# Variants of a minibinder against a leucine-rich repeat protein

The target is a leucine-rich repeat domain-containing protein from Gammaproteobacteria, or possibly one domain of it.

Target sequence: MKLLDFLQQRNIPHEVAGNKVLVNGSLDLCGTQITDLPEGLNVGGFLDLCGTQITELPEGLNVGGSLYLGGTQITELPEGLNVGGSLYLGGTQITDLPEGLNVGGYLYLRGTQITELPESFSCESLYLAPENFKEVESKANCGAHSRAIFVLINKGEFYVAAGCFFDTFTKFCEAVNGIYSGDSAENYIADAQECIDKLTANLASAA

Starting binder, 69 residues: RPFFDIDNPTPDDFRRVQDRVADRFGVSPDMSEEEALRLSAEISPETAEFLRRAYASPEVAEFRRFREL

Folding the sequences together gives this model.
């Protein structure tokens, strides 16, 4: 089934501007018989593709909200994919993320076959199982909440993931010192530094 | 149509249901647990039961705790 036929059959508001199909709200295609999406599709809210027969996303896909891909046969994401909200890839066959992937919210990678991150990407928060990824180092029982944290290189800098926090080590230290003091702050920063030291050592060994 | 496993709630399905509730009622998808349960009951008993179990699930609870540094 073509997307335009689906939109017309369900009386879903949409516009055609030039070569693009625009849906101003959210688009729930979960479990439908949709097989392909038009080039340059623009969805203002969430786009749920779970359980569809889709095998590829179109070039120029723009989603203002979150994008859900579980249960599809998609194996790769298009270059230039733009997701204003969160990106959920669990239950896909995707093994690689495109360089420069831009996600406005959570980049959720649990339940995937991905083992490697691109050299540069953007997201607000990063969720993954560190033990499954190359060049990611972690430490358990860190900080006031006794959480696992992890460190990686992104955009040529060390980044720290600690709960919803995901930014450079410099920004992590600033945030920790703004919230905690004394030994609490020093120990949390030392936890992240330990991950950095492990990552640096492992990279030196692989070279 | 919600595709969720009521006996094994995941963070993905939890967010999908939150997005649907938010879209249906014109509210933020980051609504409180109380509001989410109340609004989901207006959709269906199954949706409300899914969220009730999701909020009690260790996996979803861990996902929710990620919001603090």

The site on the target runs from loops bearing acidic D28 and D48 and aromatic F46, Y68 and Y88, across the strand tyrosines Y106, Y108 and Y127, to a hydrophobic cluster around F165 and F172. All structures and binding outcomes here are computed rather than measured. Each variant edits the running best, initially the starting binder, and its edits carry forward only where stated.

(1) The edits are D to N at position 19 and R to L at position 65. Binder D19, in helix 1, lies against target F46 and hydrogen-bonds to target Y68; R65, in helix 4, grazes target R147. For this variant, predicted binding deteriorates sharply. No reliable pose emerges, and the two effects cannot be separated.

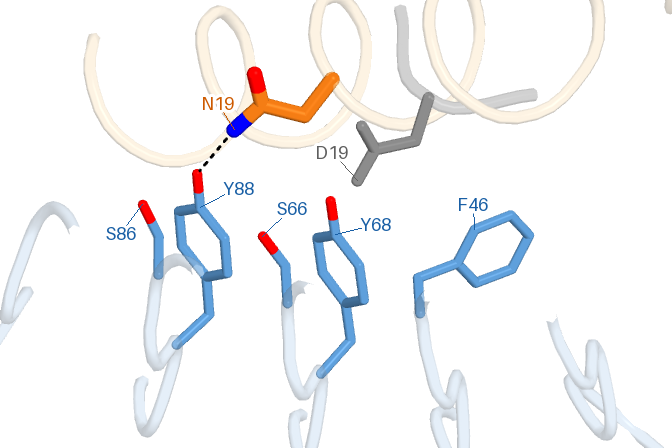
D to N at position 19, with the old side chain gray, the new one orange, and target residues including F46, Y68 and Y88 blue. Here and below, any dashes link polar atoms that lie close in one sampled model; some don't hold up in repeat predictions, and the text doesn't count them.

(2) The edits are R to S at position 16 and R to Y at position 67. In helix 1, R16 forms a salt bridge with target D48; in helix 4, R67 hydrogen-bonds to target Y106. The predicted affinity trails that of the running best. In a shifted pose, binder Y67 keeps the hydrogen bond, while S16 touches only target Y88. Losing the salt bridge may contribute.

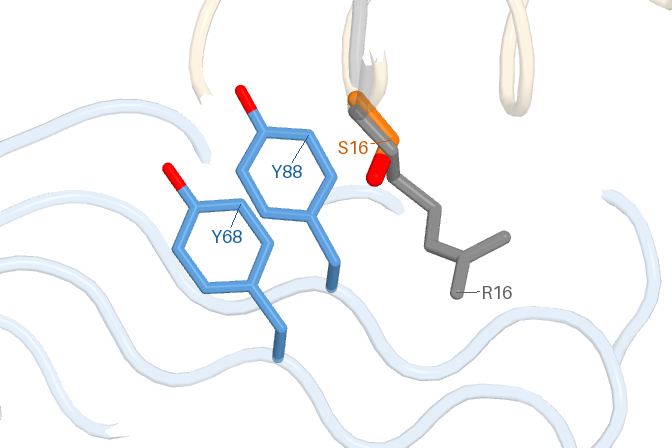
R to S at position 16, with target Y68 and Y88.

(3) The edit is E to Q at position 68, in the binder's tail. E68 hydrogen-bonds to target H145 and, through its backbone, to target R147. Grafting this onto the running best leaves its modelled grip about the same. Glutamine still touches both but loses the H145 bond, suggesting that neither this bond nor the charge is essential.

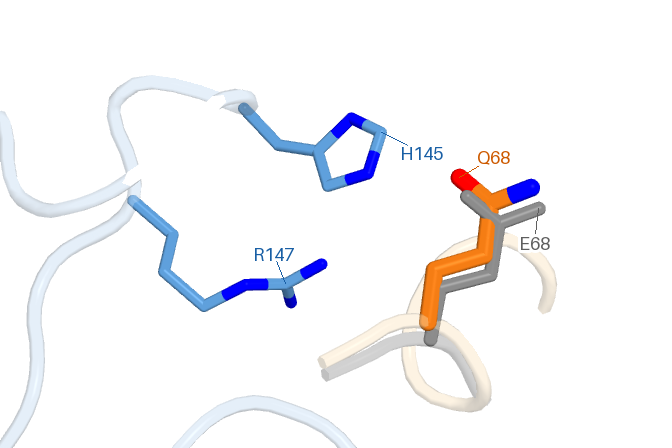
E to Q at position 68, with target H145 and R147.

(4) The edits, both in helix 1, are D to I at position 19 and R to Y at position 20. D19 contacts target F46 and Y68, and R20 pairs with target D28. Predicted binding deteriorates greatly. The binder cannot be placed with confidence. Isoleucine's side chain cannot hydrogen-bond and tyrosine lacks a positive charge, so either edit could be responsible.

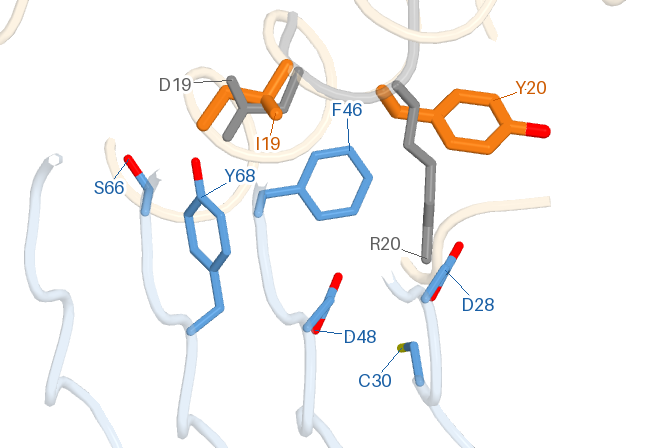
D to I at position 19 and R to Y at position 20, with target D28, F46 and Y68.

(5) The edit is R to A at position 15, in helix 1. R15 rests against target Y68 and Y88, and its backbone hydrogen-bonds to the former. The computed affinity exceeds that of the running best, and the edit is kept. Alanine preserves the backbone bond and the Y88 contact. A small, helix-favoring residue may fit beside these rings more easily than a long, charged one.

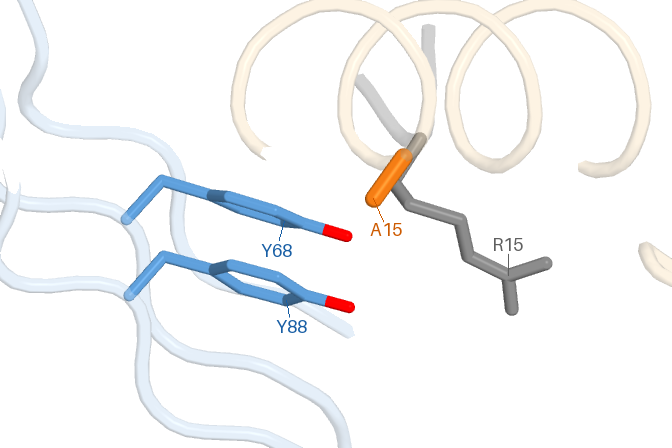
R to A at position 15, with target Y68 and Y88.

(6) The edits are D to Q at position 19 and F to R at position 66. D19 hydrogen-bonds to target Y68; F66, in helix 4, covers target Y127 and G163 and shares a backbone hydrogen bond with target C164. Together they greatly loosen the predicted grip. Without a dependable pose, contacts cannot explain why.

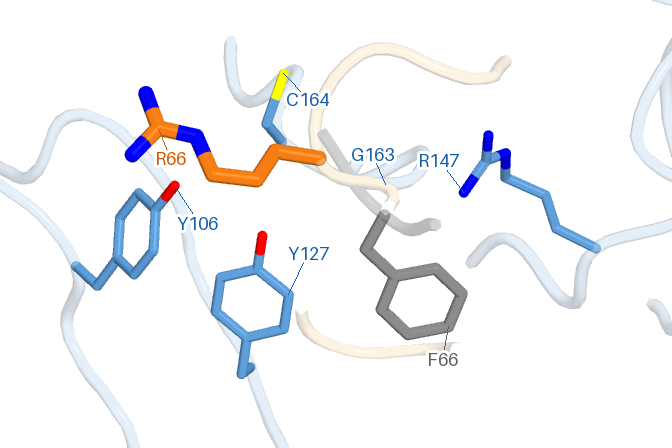
F to R at position 66, with target Y127, G163 and C164.

(7) The edits are F to D at position 3 and F to H at position 66. F3, in the binder's opening loop, touches target C30, while F66 meets target Y127, G163 and C164. For this variant, predicted binding improves, and both edits carry forward. Binder D3 still touches target C30, H66 only brushes target C164, and R16 gains packing against target D48. These contacts do not clearly explain the gain, and neither edit can be credited alone.

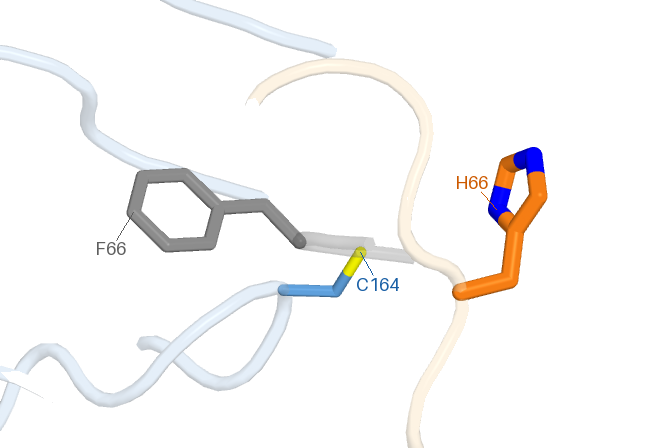
F to H at position 66, with target C164.

(8) The edits are R to E at position 16 and F to L at position 63. R16 pairs with target D48; F63, in helix 4, sits among target Y88, Y106 and Y108. The expected affinity falls far below that of the running best. No trustworthy pose results. Repulsion from target D48 and lost aromatic packing are both plausible causes.

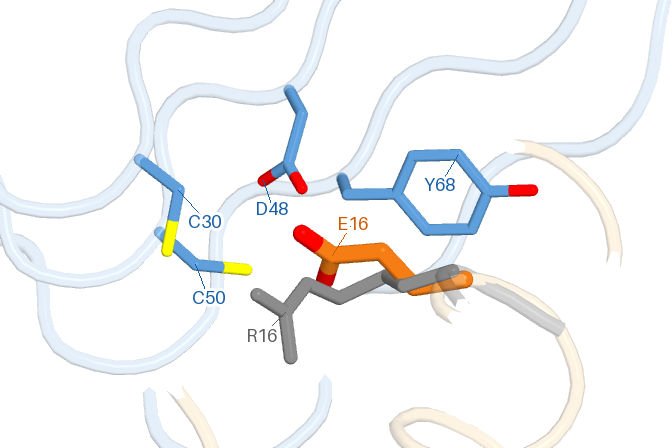
R to E at position 16, with target D48, C50 and Y68.

(9) The sole edit is D to Q at position 19, where aspartate touches target F46 and hydrogen-bonds to target Y68. Grafting it onto the running best greatly loosens the modelled grip. The pose shifts: glutamine lies against target Y88 instead, and binder D12 leaves that tyrosine to pair with target R110. The short carboxylate may help hold helix 1 in register.

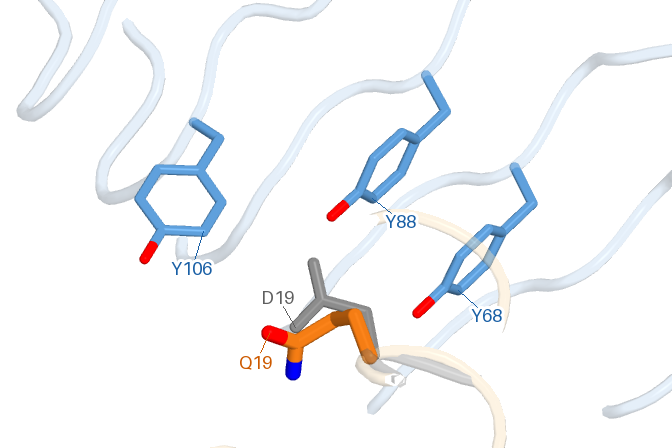
D to Q at position 19, with target Y68, Y88 and Y106.

(10) The edits are R to E at position 16 and R to M at position 67. R16 bridges to target D48, whereas R67 now only grazes target C164. Computed binding deteriorates steeply. Methionine remains equally peripheral, while glutamate lies against target Y68 and Y88 in a displaced pose. The charge reversal is the likelier cause, though it is not isolated.

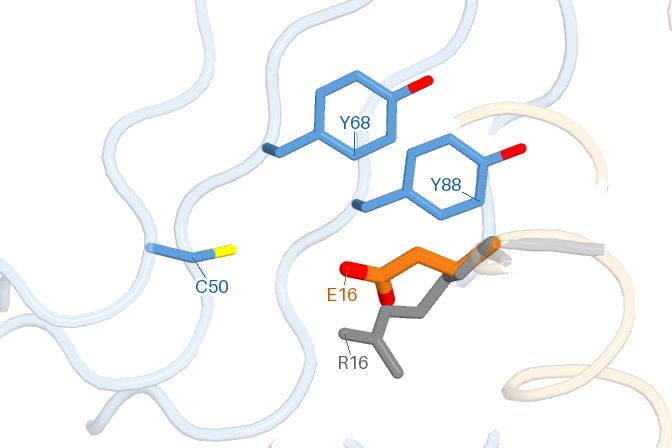
R to E at position 16, with target C50, Y68 and Y88.

(11) The edits are D to M at position 23 and R to N at position 67. D23, in helix 1, rests on target F46, and R67 brushes target C164. The predicted affinity roughly equals that of the running best. Both contacts persist, methionine also reaches target S26, and binder E62 gains a salt bridge with target R147. Extra contacts need not bring an advantage.

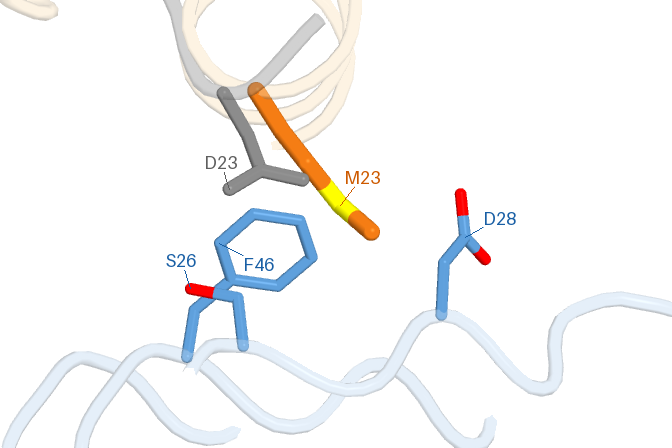
D to M at position 23, with target S26, D28 and F46.

(12) The edit is D to L at position 19, replacing the aspartate beside target F46 and Y68. Grafting it onto the running best severely loosens the predicted grip. No pose is well supported. Leucine is similar in shape but nonpolar, which suggests that the charge or the hydrogen bond to target Y68 matters despite the aromatic surroundings.

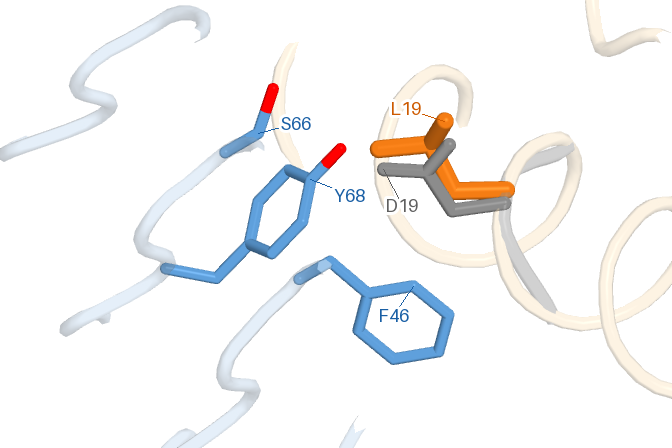
D to L at position 19, with target F46, S66 and Y68.

(13) The edits are H to Y at position 66 and E to F at position 68. H66 skims target C164, and E68 currently has no consistent partner. For this variant, predicted binding persists about unchanged. Tyrosine recovers the contacts of the original phenylalanine, and binder F68 meets target H145 and R147. Larger rings appear tolerated here, without net benefit.

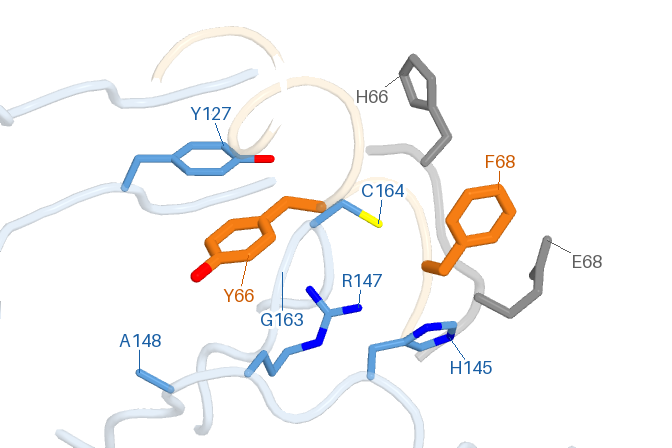
H to Y at position 66 and E to F at position 68, with target Y127, H145, R147 and C164.

(14) The edits are R to H at position 1 and D to V at position 23. Binder R1 lightly touches target G51 and G71, and D23 rests on target F46. The modelled affinity trails that of the running best. Histidine grazes target G31 and valine keeps the F46 contact, so the contacts explain little. Valine's low helix propensity may play a part.

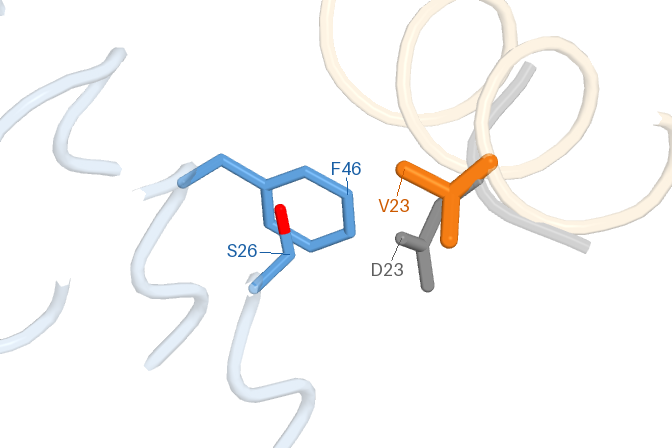
D to V at position 23, with target S26 and F46.

(15) The edits are D to I at position 12 and L to F at position 69. D12, in helix 1, touches target Y88 and Y108 and hydrogen-bonds to the backbone of target G90. The terminal L69 sits among target F165, F172, A175, V176, I179 and Y188. Grafting the pair onto the running best improves its predicted grip, and both are kept. Isoleucine packs against the same three residues without the bond, phenylalanine trades target Y188 for A162, and binder D23, R65 and H66 gain hydrogen bonds. Better nonpolar packing at either edited position could explain the gain.

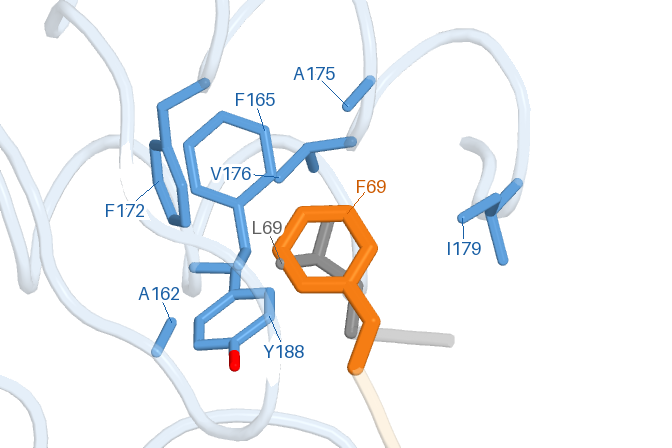
L to F at position 69, with target A162, F165, F172, V176 and I179.

(16) The edits are F to R at position 63 and R to E at position 67. F63 lies against target Y106, Y108 and Y127, while R67 grazes target Y106 and C164. Binding is expected to deteriorate. Binder R63 hydrogen-bonds to target Y88, and E67 to target Y106, but position 63 loses target Y108 and Y127. The new bonds may not repay the lost aromatic packing.

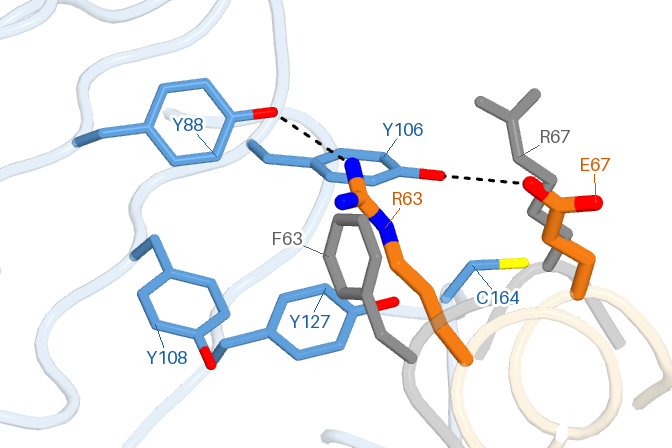
F to R at position 63 and R to E at position 67, with target Y88, Y106, Y108 and Y127.

(17) The edits are R to N at position 16 and R to K at position 20. These arginines pair with target D48 and D28, respectively. The computed affinity trails that of the running best. Asparagine hydrogen-bonds to target D48, and lysine bridges both acids. One shared positive charge may serve less well than an arginine for each.

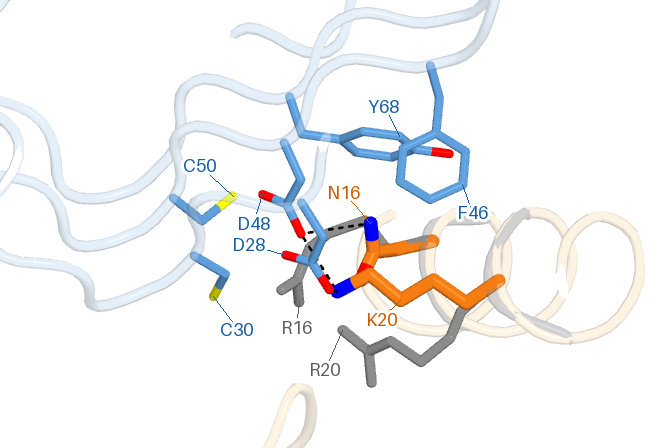
R to N at position 16 and R to K at position 20, with target D28, F46, D48 and Y68.

Variant 15 is the best overall, with a confidently modelled interface and predicted binding far better than that of the start. It carries F to D at position 3, D to I at 12, R to A at 15, F to H at 66 and L to F at 69.

Final sequence: RPDFDIDNPTPIDFARVQDRVADRFGVSPDMSEEEALRLSAEISPETAEFLRRAYASPEVAEFRRHREF

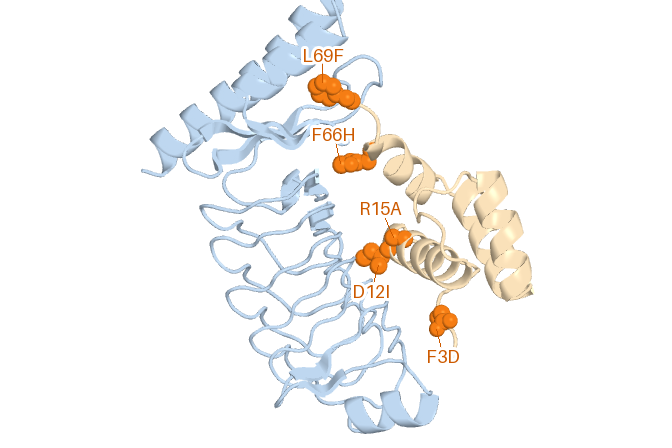
The final complex, with the target pale blue, the binder pale orange and side chains that differ from the start as orange spheres.

The predictions favor a binder whose helix 1 keeps D19 against target F46 and Y68, with R16 and R20 facing target D48 and D28. Every variant replacing binder D19 fares far worse, including single edits to glutamine and leucine. Every variant replacing R16 or R20 also falls behind, although each has two edits. Beside the target's tyrosines, alanine is preferred to arginine at position 15.

At the binder's other end, the predictions favor aromatic F63 on the strand tyrosines and a large hydrophobic residue at 69 in the cluster around target F165. Binder F69 is supported only together with nonpolar I12, and H66 only together with D3, while positions 67 and 68 accept some variety. The main things to avoid are replacing D19, placing an acid at 16 and, less certainly, removing the ring at 63.